Scientist: The target is a pyridoxamine 5'-phosphate oxidase family protein from Ilumatobacter.

Target sequence: MTAAQVDDFLGEPRDAVLSVVLPSGRTMGTPVWFRWVDGVARFQSPSTSVKTAALRATGRASLCVHDQPLPLARYVTLEGPVREVDFDFDADIGAAAQHYLGDDATPFLANISQALAAGRRWVGFELSPATTSARIQSLGSPLEHDGAMP

Starting binder: SKVLKSASFKNLEVKLVERKDSGKRKRLLLRFYYNGELIFVIPAYSESIFEEVKEYIQNASDSELRKLIDNGSENSSKSISEALFDAFEDLMPI

Co-folded model of the target and the binder:
């Protein structure tokens, strides 16, 4: 993938897995929404989560952004330092919800606002890529061995 | 958008919905309806998440969500939404 293709890929609302190293040395991967803004990946995490504690302790993460439309599979993995940033409901969660959910963002954001009123908190993070790996793989079909699928 | 699957328990319904975003890419969502009102939405990272959610709403008889639904008569959409948030927070992408 070219740099421009990587940028376009990361700019779409795609499934992503954030990988962190826990205090025990074990690894953990969780799905996350992110936005690709000015060469960094922005995401949010509950302030009390194990993921947030790990990010604060290590200051690093890996983010694997993937898409598997047959017959091609594509992924971009970003690895690098992570820093904590101020959380803005509209600019961060609001923008992410609109990006991923479109018209369904309203009921989602109402529930986040309710969780905030109940005392839940989120922390914002930025991952600055030190390493970028991008791959395109062809996923052939075994069912097509003796003939073309229509 | 297109409804792929639906499941319910009493007045709570969950739909697996395929949404075409910007005309380029298909996205899966779970939409939760309480008394016909859309009250909660989460991304569905695969169709198998629907089966897990369906199992929970139909069969987790000791859950806070189930207690609210079974007690039925005065629950608000907000109470149900809070119980859904608590039940599925590990599926939340934030």

Colleague: All structures and binding outcomes here are computed, not measured.

Scientist: Going by the predictions, would I regret ordering the binder with Tyr45 to Ser and Ile94 to Val?

Colleague: Probably; predicted binding gets worse. In a loop, Ser45 gives up tyrosine's contact with target Pro31. At the binder's tip, Val94 keeps target Ile93 and Phe108 and adds Trp33, but loses Ile112 and Trp122. Either smaller side chain could be responsible.

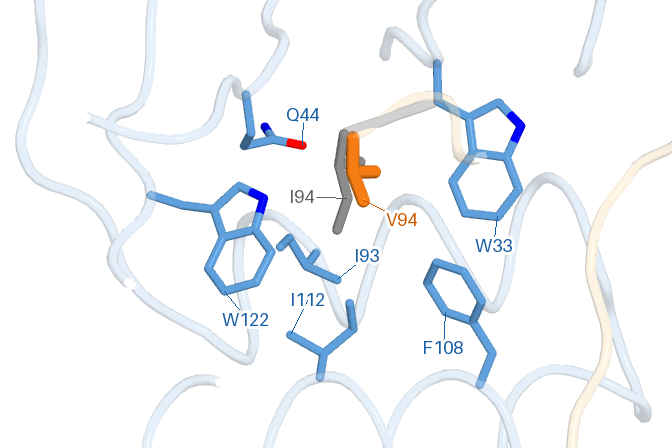
Ile94 to Val near target Trp33, Ile93, Phe108, Ile112 and Trp122, with the old side chain gray, the new orange and target residues blue. Throughout, dashed lines are the polar contacts of just the one model drawn; the text follows the consensus of the predictions, so the two can differ.

Scientist: Do Asp21 to Ile and Phe40 to Asn bring stronger predicted binding?

Colleague: No, it roughly matches the working design, which stays. Both are strand positions. Residue 21 only grazes target Pro13 either way. Asn40 keeps phenylalanine's contact with target Asn111 and adds a hydrogen bond, without evident benefit.

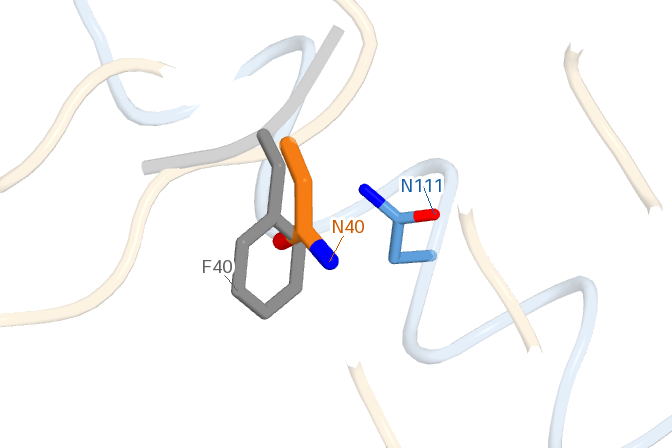
Phe40 to Asn beside target Asn111.

Scientist: Can a variant with Tyr45 to Arg and Glu89 to Asp out-bind the working design?

Colleague: No, it's a predicted tie, so neither is kept. Arg45 still rests on target Pro31, and Asp89, in the binder's third helix, preserves the salt bridge to target Arg120.

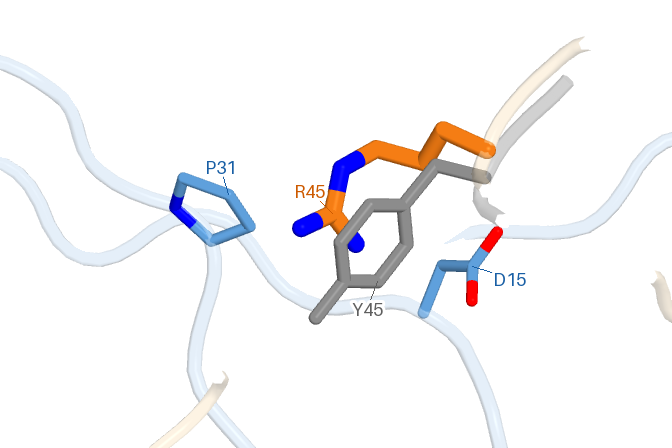
Tyr45 to Arg near target Asp15 and Pro31.

Scientist: Would I regret Glu82 to Tyr with Met92 to Tyr?

Colleague: Probably; modelled binding worsens. Helical Tyr82 trades a hydrogen bond to target Gln114 for broader packing on Asn111, Gln114 and Ala115. Loop residue 92 still meets target Phe108. Binder Ile39 and Phe40 lose their hold on target Asn111, so the added bulk may displace that strand.

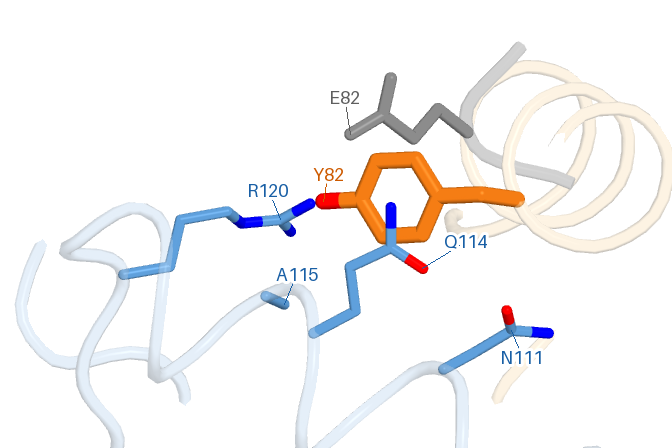
Glu82 to Tyr near target Asn111, Gln114 and Ala115.

Scientist: Do Arg25 to Ser and Ser81 to Asn strengthen binding?

Colleague: No, it's predicted to weaken. Strand residue 25 exchanges its salt bridge to target Asp67 for a hydrogen bond. Helical Asn81 hydrogen-bonds to target Asn111, which serine hardly reached, but binder Glu82 loses its bond to target Gln114. The losses may outweigh the gain.

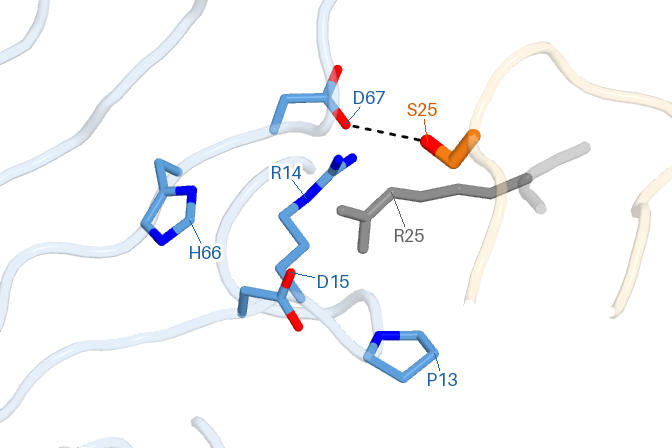
Arg25 to Ser near target Arg14 and Asp67.

Scientist: Can Arg27 to Trp with Val41 to Pro out-bind the working design?

Colleague: Yes, the predictions say it can, and both carry forward. On neighbouring strands, Trp27 swaps polar bonds to target Pro13 and Asp15 for packing on Pro13, Arg14 and Tyr100, while Pro41 extends valine's contact with target Asp104 to Pro107 and Phe108. Either ring could help by covering more nonpolar surface.

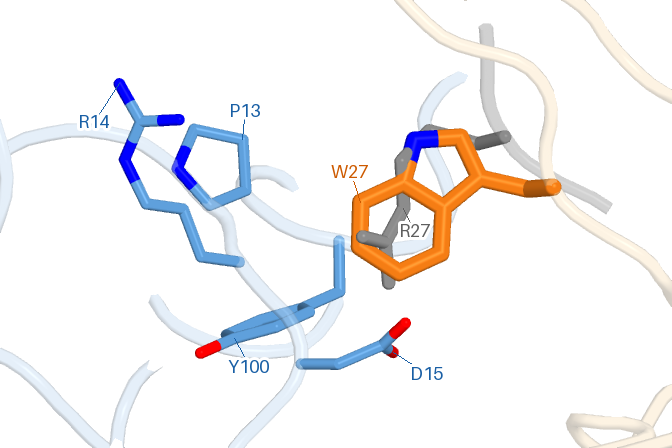
Arg27 to Trp near target Pro13, Arg14, Asp15 and Tyr100.

Scientist: Is Phe40 to Leu with Glu82 to Leu an order I'd regret?

Colleague: No, predicted binding improves, and this becomes the working design. Leu40 keeps the contact with target Asn111. Leu82 moves from target Gln114 to Ala115 and Ala118, whose methyl groups plausibly suit leucine better than a charged side chain. The replacements share the credit.

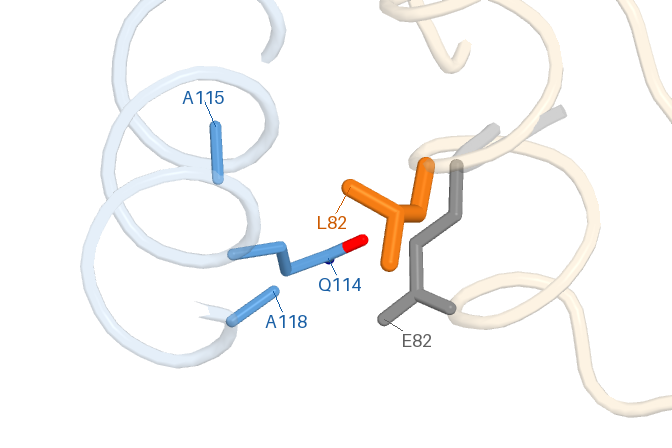
Glu82 to Leu near target Gln114, Ala115 and Ala118.

Scientist: Does stronger binding come from Arg25 to Val and Pro93 to Val?

Colleague: No, computed binding weakens sharply. Val25 has no stable contact, whereas arginine hydrogen-bonded to target Pro13's backbone. Val93, in the tail, keeps the backbone bond to target Trp33 but trades Phe108 for Pro31 and Val32. Losing arginine's reach or proline's rigidity could be costly.

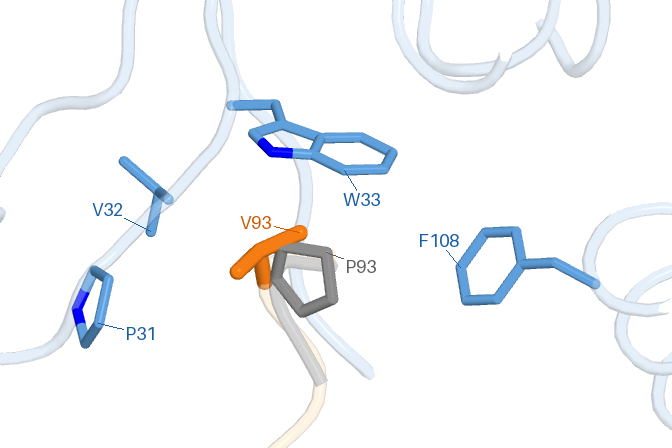
Pro93 to Val near target Pro31, Val32, Trp33 and Phe108.

Scientist: Can Tyr45 to Phe with Ile94 to Gln beat the working design?

Colleague: No, it's predicted to fall far short. Phe45 still meets target Pro31. Gln94 leaves the hydrophobic cluster of target Trp33, Ile93, Phe108, Ile112 and Trp122 for Pro46, Lys51 and a backbone bond to Pro31. Vacating that cluster seems the likelier cause.

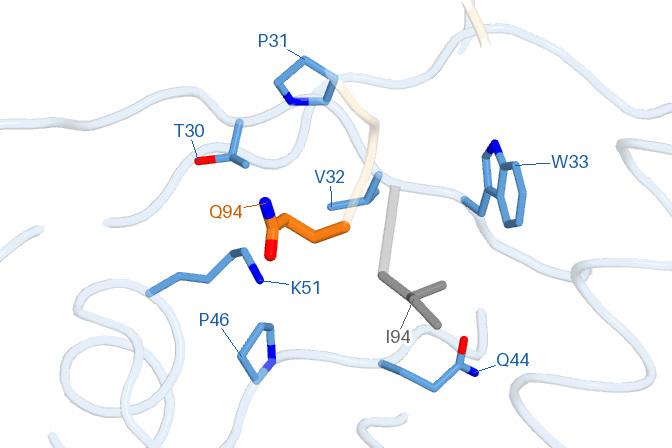
Ile94 to Gln near target Pro31, Trp33, Pro46 and Lys51.

Scientist: Would I regret Pro41 to Ile with Ser81 to Thr?

Colleague: Very likely; predicted binding gets far worse. Ile41 gains a backbone bond to target Asn111 but loses Phe108. Thr81 only brushes target Asn111 and Gln114, where serine now makes hydrogen bonds. Branched side chains may fit poorly against this target helix.

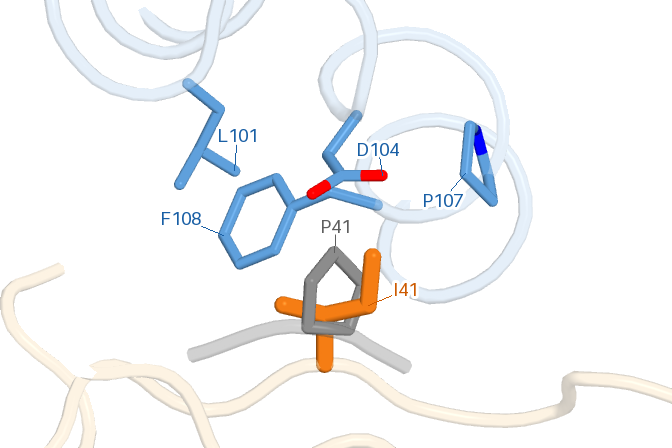
Pro41 to Ile near target Asp104, Pro107 and Phe108.

Scientist: Do Arg25 to His and Pro41 to Leu give stronger binding?

Colleague: No, modelled binding weakens. His25 hydrogen-bonds to target Arg14 instead of Pro13, easing a close approach of like charges. Leu41 gains a backbone bond to target Asn111 but loses Pro107 and Phe108, again suggesting that proline's compact ring fits better.

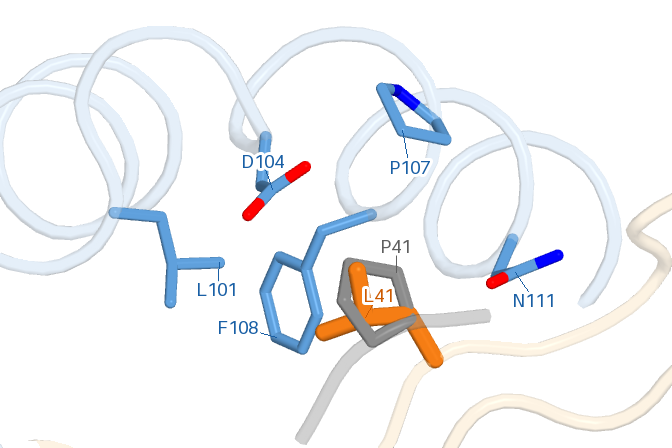
Pro41 to Leu near target Asp104, Pro107, Phe108 and Asn111.

Scientist: Can Trp27 to His with Glu89 to Leu out-bind the working design?

Colleague: Yes, it's predicted to, and both are kept. His27 leaves target Pro13 and Arg14 for His99, retaining Tyr100, and binder Arg25 regains its salt bridge to target Asp67. Leu89 gives up the salt bridge to target Arg120 to lie against Pro46. A better-seated strand or the new nonpolar contact could explain it.

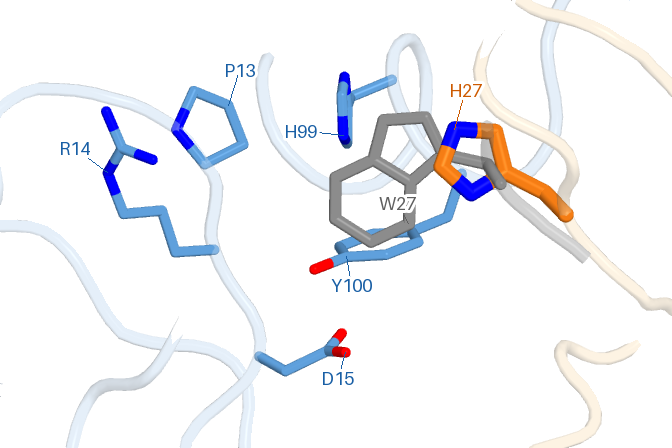
Trp27 to His near target Pro13, Arg14, His99 and Tyr100.

Scientist: Would I regret Leu29 to Ile with Leu38 to Ala?

Colleague: Not really; predicted binding is about unchanged, so the working design stands. Both lie in strands. Ile29 meets target Leu101 and Asp104 as leucine did, and Leu38 was only skimming target Asp104, so alanine, though out of contact, sacrifices little.

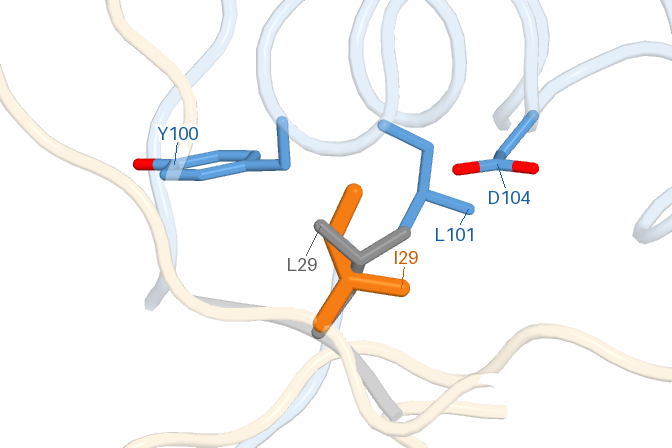
Leu29 to Ile near target Tyr100, Leu101 and Asp104.

Scientist: Do Leu40 to Val and Tyr45 to Arg strengthen binding?

Colleague: No, it's predicted to weaken greatly. They still touch target Asn111 and Pro31 respectively, so their own contacts don't explain it. Arg45 appeared in an earlier tie, which casts suspicion on valine, but that was a different background.

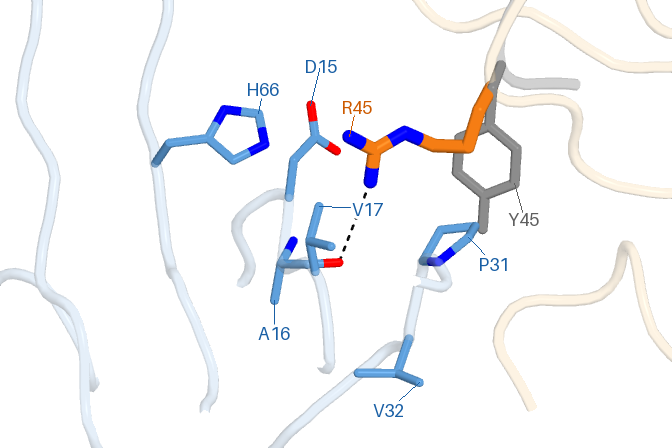
Tyr45 to Arg near target Asp15, Val17 and Pro31.

Scientist: Can Lys54 to Arg with Leu89 to Val outdo the working design?

Colleague: No, it falls far short in the predictions. Residue 54, in the first helix, makes no lasting target contact either way, and Val89 still meets target Pro46. Valine favors helices less than leucine does, which might matter; the contacts offer no clear explanation.

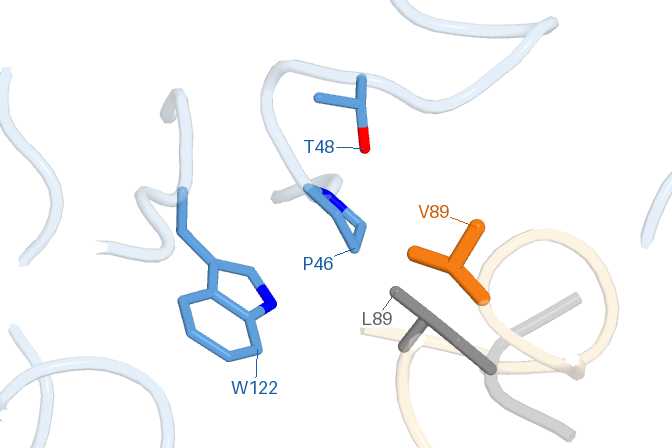
Leu89 to Val near target Pro46, Thr48 and Trp122.

Scientist: Would I regret Tyr45 to Leu with Phe85 to Tyr?

Colleague: Probably; predicted binding gets worse. Leu45 adds target Val17 to Pro31. Helical Tyr85 keeps target Ile112, Ala115 and Trp122 but exchanges Asn111 for Arg120. Its hydroxyl may be unwelcome in this largely nonpolar patch, though neither replacement is tested alone.

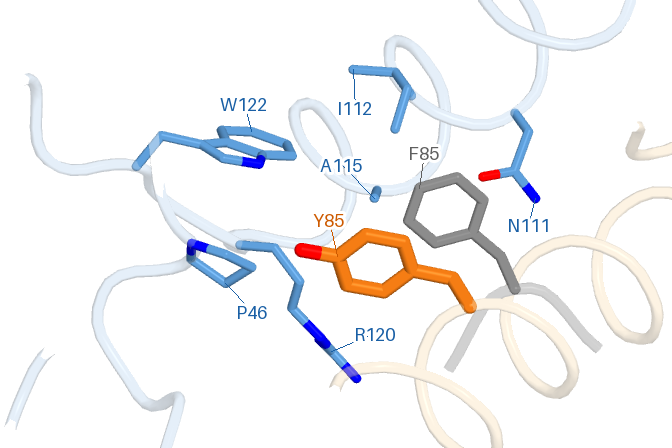
Phe85 to Tyr near target Asn111, Ile112, Ala115, Arg120 and Trp122.

Scientist: Which design comes out best?

Colleague: The one carrying Arg27 to His, Phe40 to Leu, Val41 to Pro, Glu82 to Leu and Glu89 to Leu. Its interface is confidently modelled, and its predicted binding is far better than the starting binder's.

Final sequence: SKVLKSASFKNLEVKLVERKDSGKRKHLLLRFYYNGELILPIPAYSESIFEEVKEYIQNASDSELRKLIDNGSENSSKSISLALFDAFLDLMPI

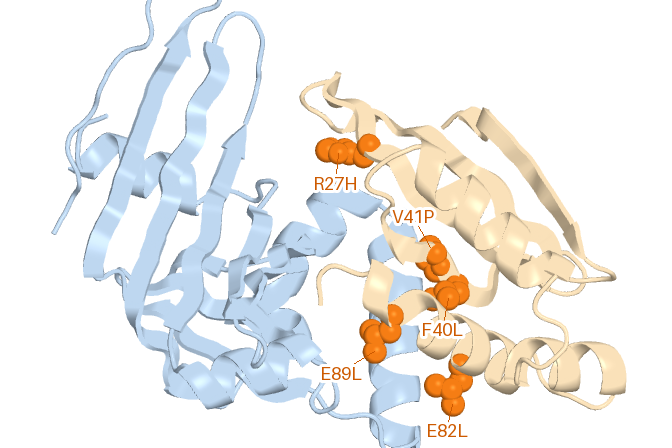
The final complex, with the target pale blue, the binder pale orange and side chains that differ from the start as orange spheres.

Scientist: What does this target want from a binder?

Colleague: The predictions favor well-fitted nonpolar side chains: Ile94 and Phe85 against target Ile112 and Trp122, Pro41 against Pro107 and Phe108, Leu82 over Ala115 and Ala118, and Leu89 on Pro46. Binder His27 lies against target His99 and Tyr100, Pro93 bonds to Trp33's backbone, and Leu40 and the small, polar Ser81 flank the helix bearing Asn111 and Gln114. Salt bridges join binder Arg25, Arg31 and Asp86 to target Asp67, Asp104 and Arg120, respectively.

They disfavor variants that shrink residue 94 or make it polar, remove Arg25 or either of those prolines, or place tyrosine at 82 or 85, valine at 40 or 89, or threonine at 81. Every replacement comes paired, so these individual preferences remain inferences.